# Fitting a minibinder to a Vibrio DUF5329 protein

This site on a Vibrio DUF5329 domain-containing protein poses a mixed chemical problem. A loop carries tryptophan and leucine between serines and lysines, beside a helix with both aromatic and charged side chains. A binder has to cover greasy surface while compensating any polar groups it strips of water.

The target sequence: MKAKWTLLLTLSILPTFALAGVEQDISTLIKRVEQSSCTFIRNGKSYTNQEAAEHMRNKWDYAKDDVDSVDVFIKEVASKSWLSGKPYWVDCQEERITSEEWLTSLMRTTDHIQ

The 79-residue starting minibinder: VPPSPRRYGPSREFYRFALALREAAGPDSGASPAEIRRLAAELRRFRARELAAGVVFLPDQVDDLRRLFRAADRGVPYV

Backbone model:
């Protein structure tokens, strides 16, 4: 009579921890910084692309427990000095924009790389 | 034997104190220069303890702290 519970698996749902996706996206973003031909400005000082990428990796490692999305990484880690609140800048080919604006535009570019 | 992980950035308590000094040294504060210098001296001692504990300050944290301490020592607003 009771012929149920032959029920199959129920793949339960969510929320699987998708930290790998966020970490991969942040890592990709930092690689794009490293591969750029831009100059990076913090507190009025110029840094190379390699120096900027290393700085972002170190800030991310420091704040990792508080970074749960790429947007938080861009807005809170990679875009400004924490104590002063002063924005970082990127200078690419005679155009200087904020680091936040520049990084956001990189994330808008869809890229599926192997 | 696992190596001790390097810690980048200050403790939360250090950061709160640094923010308090930043506010006291700011242009809109009513704090006296003597009080600001006292807070700066305490924060310097706190920084020494953080360094002894193996904290590695990031370059922009070093720059920010240097500018904050300089403003405090000179009795001018931190901006």
């Amino acid at each position: 009579m009771k012929a149920k519970w032959t029920l199959l698996l129920t793949l339960s749902i969510l929320p699987t921890f998708a930290l790998a996706g966020v970490e991969q996206d942040i890592s990709t973003l930092i690689k794009r910084v490293e591969q750029s031909s831009c100059t990076f400005i913090r507190n009025g000082k110029s840094y190379t692309n390699q120096e900027a990428a290393e700085h972002m990796r170190n800030k991310w490692d420091y704040a990792k427990d508080d970074v749960d999305s790429v947007d938080v990484f861009i807005k809170e880690v990679a875009s400004k000095s924490w104590l002063s609140g002063k924005p970082y800048w990127v200078d690419c080919q005679e155009e200087r924009i904020t680091s936040e604006e520049w990084l956001t535009s990189l994330m808008r570019t869809t890229d599926h790389i192997q | 034997v696992p190596p001790s992980p390097r810690r980048y950035g200050p403790s939360r308590e250090f950061y709160r104190f640094a923010l308090a000094l930043r506010e006291a040294a700011g242009p809109d504060s009513g704090a006296s220069p003597a009080e600001i210098r006292r807070l700066a001296a305490e924060l310097r001692r706190f920084r020494a303890r953080e360094l002894a504990a193996g904290v590695v300050f990031l370059p922009d944290q070093v720059d920010d702290l240097r500018r904050l301490f300089r403003a405090a020592d000179r009795g001018v607003p931190y901006v």

All structures and binding outcomes here are computed, not measured.

At the outset, the binder's helix 1 lies against target W82 and L83, its helix 3 meets that loop and nearby polar residues, and its own loops reach the target helix. Each trial mutates the best design so far.

## Trial 1: E23D and L58F

Binder E23, in helix 1, has no steady target contact, while loop residue L58 rests on target N58 and K59. According to the structural model, the pair greatly increases binding, and both mutations are kept.

F58 also reaches target H55 and Y62, although binder P10 loses its packing against Y62. D23 finds no partner. The ring's broader coverage is the likelier cause, but neither mutation is tested alone.

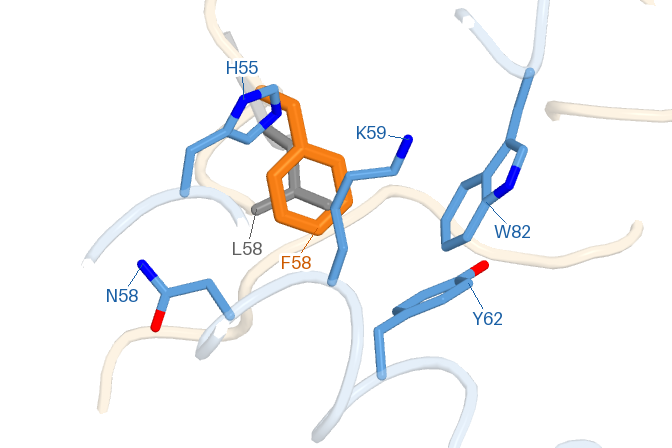
L58F, with the old side chain gray, the new one orange, and target H55, N58, K59, Y62 and W82 blue. Throughout, dashed lines are the polar contacts of just the one model drawn; some don't hold up in repeat predictions, and the text doesn't count them.

## Trial 2: R6Q and F58L

Binder loop residue R6 makes no lasting contact, and F58 spans target H55, N58, K59 and Y62. With these mutations in place, predicted binding falls, so both are dropped.

Q6 stays unengaged, L58 misses target Y62, and binder D60 stops packing against target Y88. Uncovering Y62 with nothing to compensate may explain the loss.

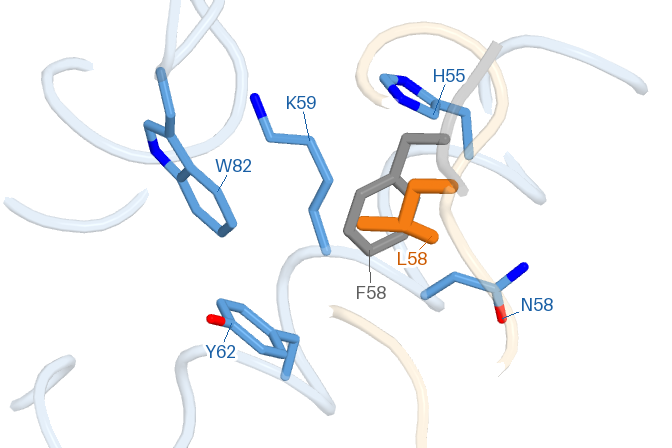
F58L beside target H55, N58, K59 and Y62.

## Trial 3: Y15E and F58L

Y15, in binder helix 1, leans on target W82, while F58 still covers the target helix. Carrying both mutations, the binder is predicted to be stronger than the best design so far, and replaces it.

L58 touches only target N58 and K59, but E15 keeps the W82 packing and hydrogen-bonds to target Y62 and W82. Binder P10 now meets both rings, and binder R12 hydrogen-bonds to Y62. This network plausibly outweighs the missing phenylalanine and some lost helix 3 contacts.

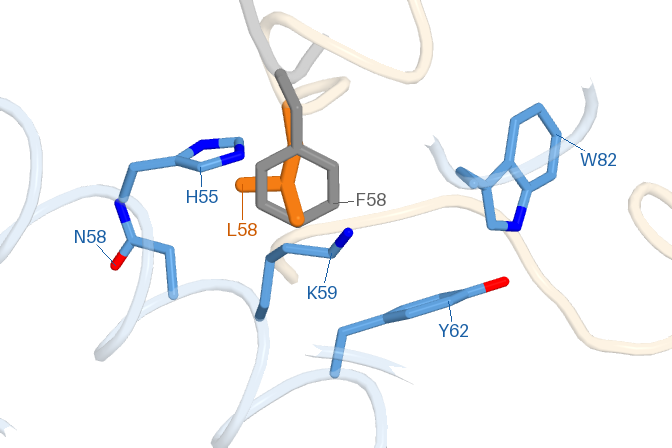
F58L with target N58, K59, Y62 and W82.

## Trial 4: D63W and L68K

In binder helix 3, D63 grazes target N43 and K45, and L68 grazes target L83. Checked in silico, the pair looks like a major downgrade and is discarded.

The variant cannot be placed reliably, so there are no new contacts to read. Added bulk, or a charge beside the target's leucine, could be responsible.

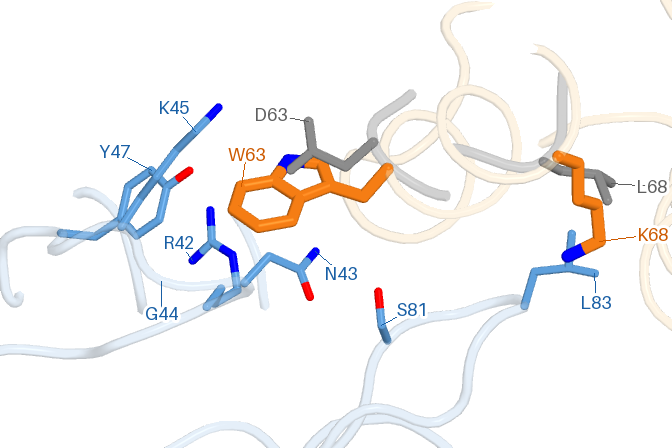
D63W and L68K laid onto the earlier pose, near target N43, K45 and L83.

## Trial 5: R66E and V76E

R66, in binder helix 3, sits near the like charge of target K45, while loop residue V76 has no steady partner. The model has these mutations decreasing binding, and neither is kept.

Neither glutamate engages the target, and binder D64 loses a hydrogen bond to target S84. Removing a repulsion should help, so the cost may be indirect.

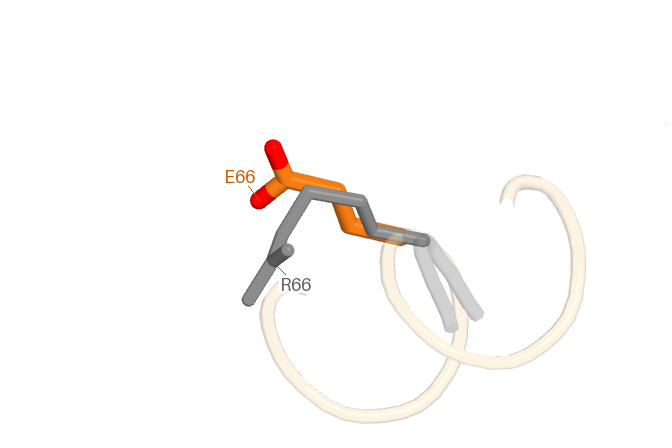
R66E, with no target residue close enough to draw.

## Trial 6: Q61F and D64H

In binder helix 3, Q61 lies against target W82. D64 touches target L83 and hydrogen-bonds to S81, S84 and the backbone of W82, L83 and S84. With both replaced, computed binding falls sharply, and the variant is set aside.

No dependable complex emerges. Histidine probably cannot gather the loop's hydrogen bond donors as a carboxylate does, though F61 may contribute.

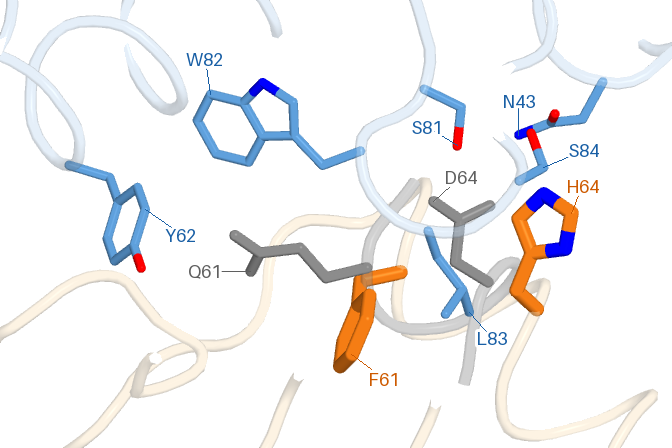
D64H and Q61F among target Y62, S81, W82, L83 and S84.

## Trial 7: Q61S and L68R

Binder Q61 contacts target W82, and L68 just reaches target L83. Carrying these mutations, the binder is predicted to be far weaker than the best design so far, which stays.

Its placement is uncertain. Serine may leave W82 less covered, and arginine again puts a charge at a hydrophobic position.

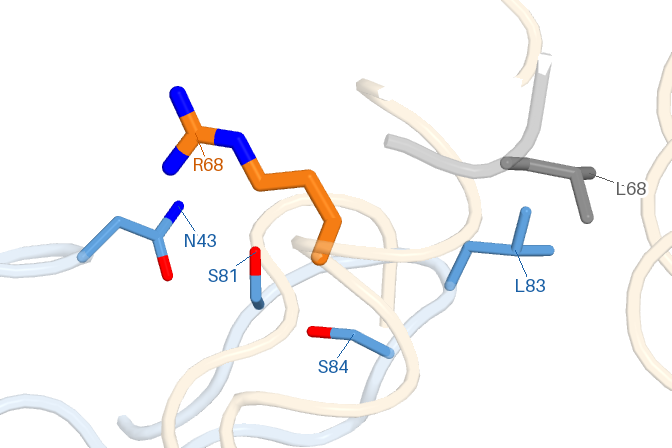
L68R overlaid on the earlier pose, near target N43, S81, L83 and S84.

## Trial 8: F14V and D60A

F14, in binder helix 1, touches target W82. D60, in helix 3, forms a salt bridge with target K59, hydrogen-bonds to Y88 and the W82 backbone, and rests against H55 and S81. In silico, the pair looks like a severe downgrade and is dropped.

The model settles on no clear arrangement. Alanine cannot make those polar bonds and valine offers less surface, so either could matter.

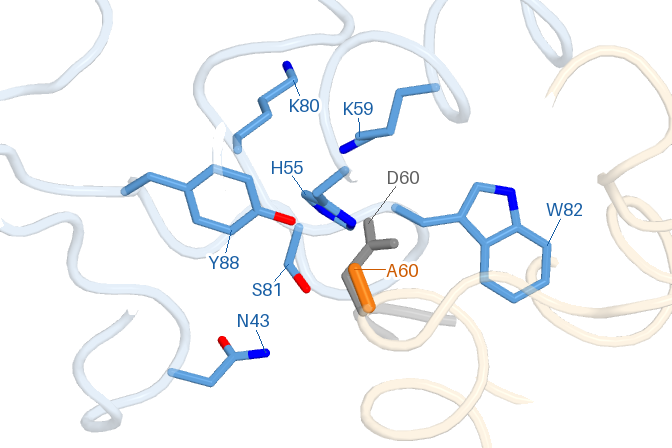
D60A on the earlier pose, amid target H55, K59, W82 and Y88.

## Trial 9: F14G and R22L

Along binder helix 1, F14 meets target W82, while R22 lies against target L83 and hydrogen-bonds to its backbone. According to the model, the mutations greatly decrease binding, and both are discarded.

No trustworthy pose results. Leucine lacks arginine's donors, and glycine removes a ring and may loosen the helix.

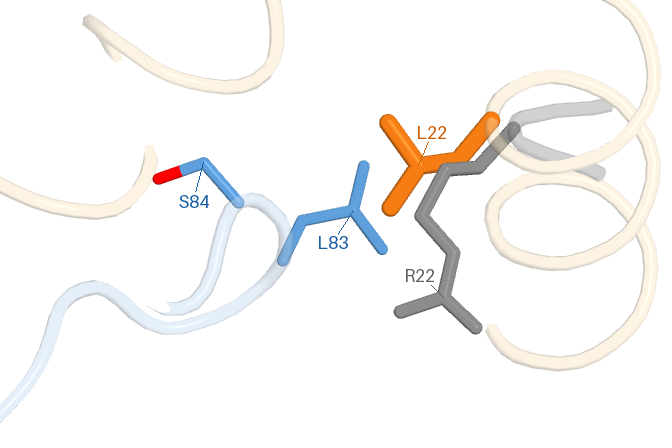
R22L on the earlier pose, beside target L83 and S84.

## Trial 10: D64K and R67M

Binder D64 holds the target's S81 to S84 loop, and R67, a turn along, brushes target N43, S84 and K86. With both mutations in place, predicted binding drops steeply, so neither stays.

The geometry is unresolved, but lysine would offer a donor where the loop appears to need an acceptor.

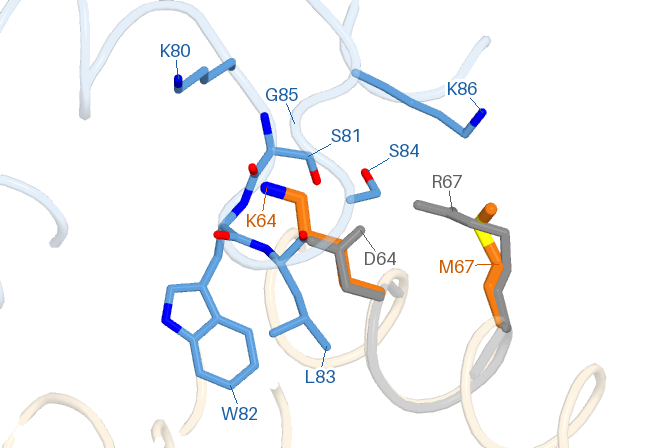
D64K and R67M on the earlier pose, along target K80 to K86.

## Trial 11: L19Y and D64W

L19, in binder helix 1, sits against target L83, and binder D64 bonds to the same loop. This variant is computed to be much weaker than the best design so far and is rejected.

There is no reliable structure to inspect. Both larger rings could crowd the loop, and tryptophan gives up the carboxylate.

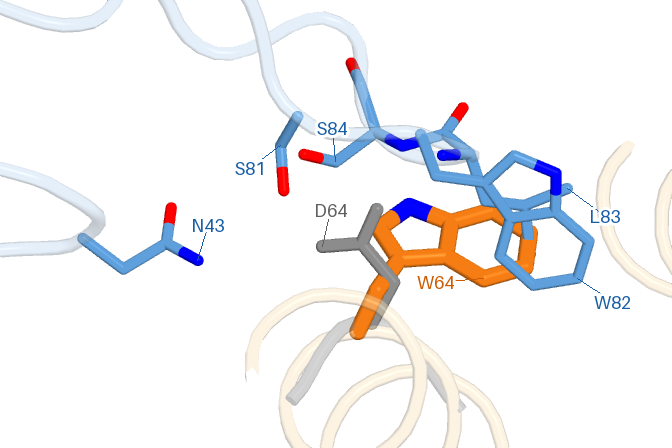
D64W on the earlier pose, facing target N43 and S81 to S84.

## Trial 12: G9M and D64L

Binder loop residue G9 skims target Y62, while D64 bonds to the target's loop serines and backbone. Checked computationally, the pair looks like a large step down and is dropped.

The docking is uncertain. Leucine resembles aspartate in shape, hinting that polarity matters here, although losing glycine's flexibility could also hurt.

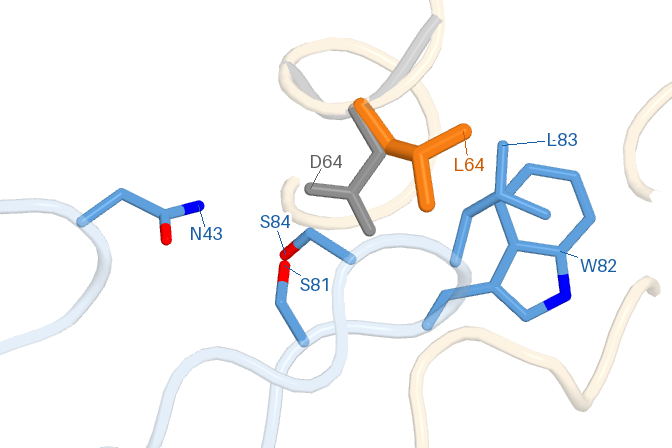
D64L on the earlier pose, next to target S81 to S84.

## Trial 13: L19K and L65A

Binder L19 covers target L83, and L65, in helix 3, covers target W82. The structural model has binding decreasing greatly, so both leucines stay.

New contacts cannot be assigned. A charge and a shorter side chain would presumably thin the hydrophobic cover over this loop.

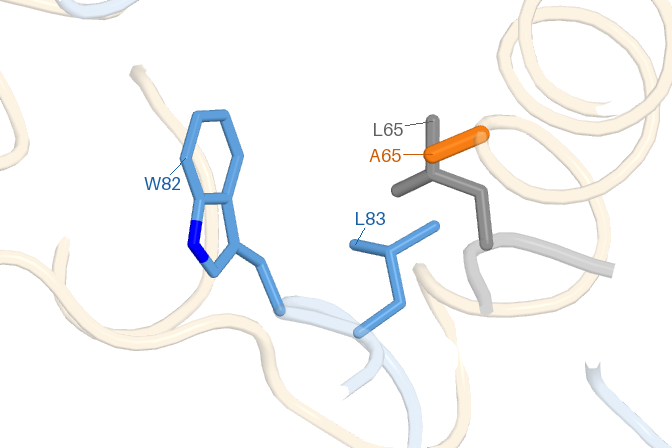
L65A beside target W82 and L83.

## Trial 14: R12M and D64Y

R12, in binder helix 1, lies along target Y62, hydrogen-bonds to its side chain and backbone, and pairs with target D66. Binder D64 grips the target loop. With both mutated, expected binding plunges, and the variant is discarded.

The model offers no convincing complex. Each mutation removes a charged hydrogen-bonding group, and their costs cannot be separated.

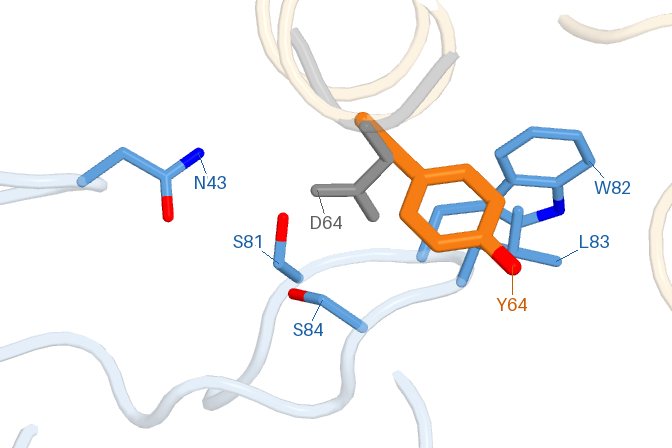
D64Y on the earlier pose, against target N43 and S81 to S84.

## Trial 15: R6Q and D63E

Binder R6 has no stable partner, and D63 only brushes target N43 and K45. Carrying these mutations, the binder is predicted to be stronger than the best design so far, and both go forward.

E63 settles against target N43, while Q6 remains free. Binder D60 gains packing against target K59, and binder P59 loses it against target H55. Glutamate's extra reach may help, though shedding a positive charge could too.

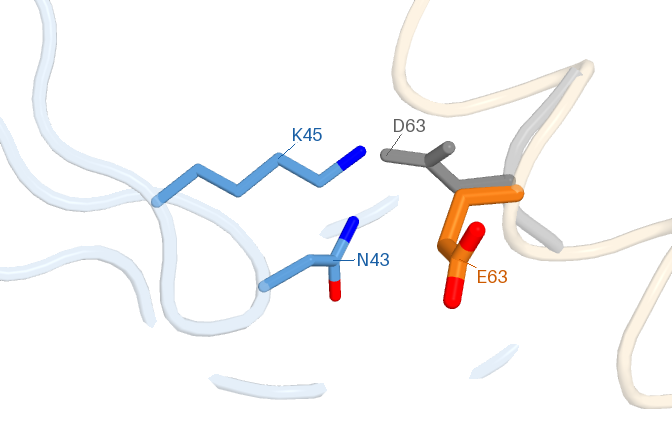
D63E beside target N43 and K45.

## Trial 16: R12L and D60Y

Binder R12 engages target Y62 and D66, while binder D60 bonds to target K59, Y88 and the W82 backbone. In silico, this looks like a heavy downgrade and is not kept.

No pose is well supported. Neither replacement can form a salt bridge, and tyrosine may be too large for the aspartate's niche.

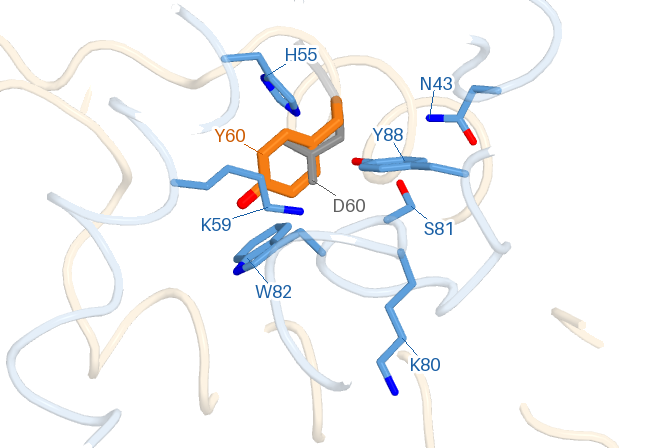
D60Y on the earlier pose, among target H55, K59, W82 and Y88.

## Trial 17: D60S and L65M

Binder D60 sits among target H55, K59, S81 and Y88, and L65 touches target W82. According to the model, the pair strongly decreases binding, so it is dropped.

The binding mode is unclear. Serine can hydrogen-bond but is short and neutral, which probably suits this niche poorly. Methionine's share is unknown.

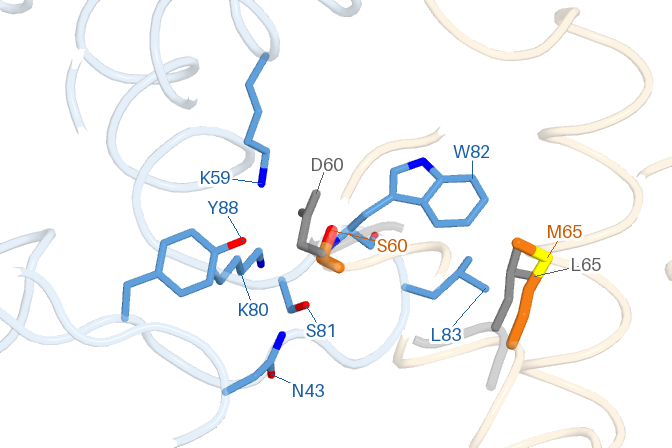
D60S and L65M on the earlier pose, near target K59, W82, L83 and Y88.

## Trial 18: L19V and L58T

Binder L19 contacts target L83, and binder L58 contacts target N58 and K59. With these mutations in place, modelled binding falls a long way, and neither is kept.

The variant has no dependable placement. Both shorter, beta-branched side chains may fail to reach their partners.

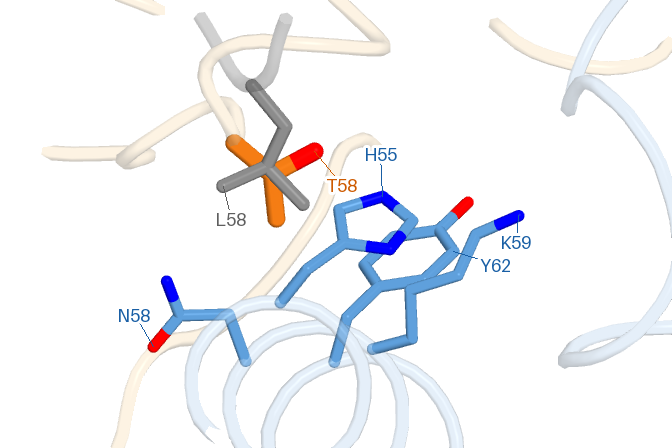
L58T beside target H55, N58, K59 and Y62.

## What the predictions favor

The best design overall comes from trial 15 and is predicted to bind far better than the start, with a confidently modelled interface. It carries R6Q, Y15E, E23D and D63E, with position 58 back at leucine.

Its sequence: VPPSPQRYGPSREFERFALALRDAAGPDSGASPAEIRRLAAELRRFRARELAAGVVFLPDQVEDLRRLFRAADRGVPYV

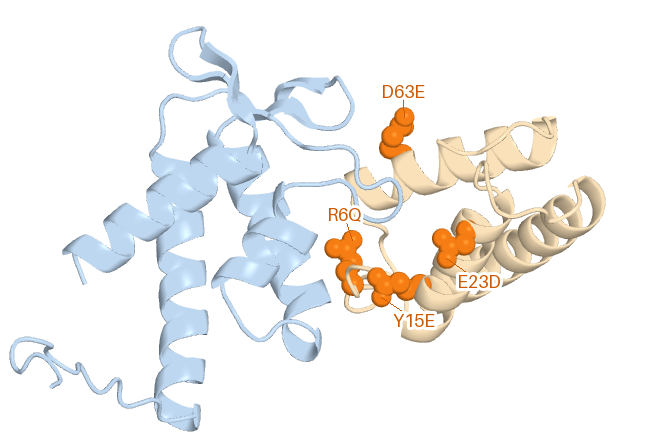
The final complex, with the target pale blue, the binder pale orange, and side chains that differ from the start as orange spheres.

The predictions favor two aspartates on binder helix 3. D60 pairs with target K59 and bonds to Y88, while D64 gathers the serines and backbone of the target's S81 to S84 loop. Every variant replacing either fares far worse, although each also carries a second mutation.

Around these anchors, they favor close packing, with binder F14, Q61 and L65 against target W82, and binder A18, L19 and R22 against target L83. Target Y62 also seems worth engaging, either with a ring at binder position 58 or, in the better designs, through P10, R12 and a hydrogen-bonding glutamate at 15. At the edge, glutamate at binder position 63 reaches target N43.

The predictions argue against trading the anchoring acids for neutral, bulky or positive side chains, shrinking the hydrophobic cover, or putting positive charge at binder positions 19 and 68. This target appears to want its tryptophan and leucine covered, and the polar groups around them met by well-placed carboxylates.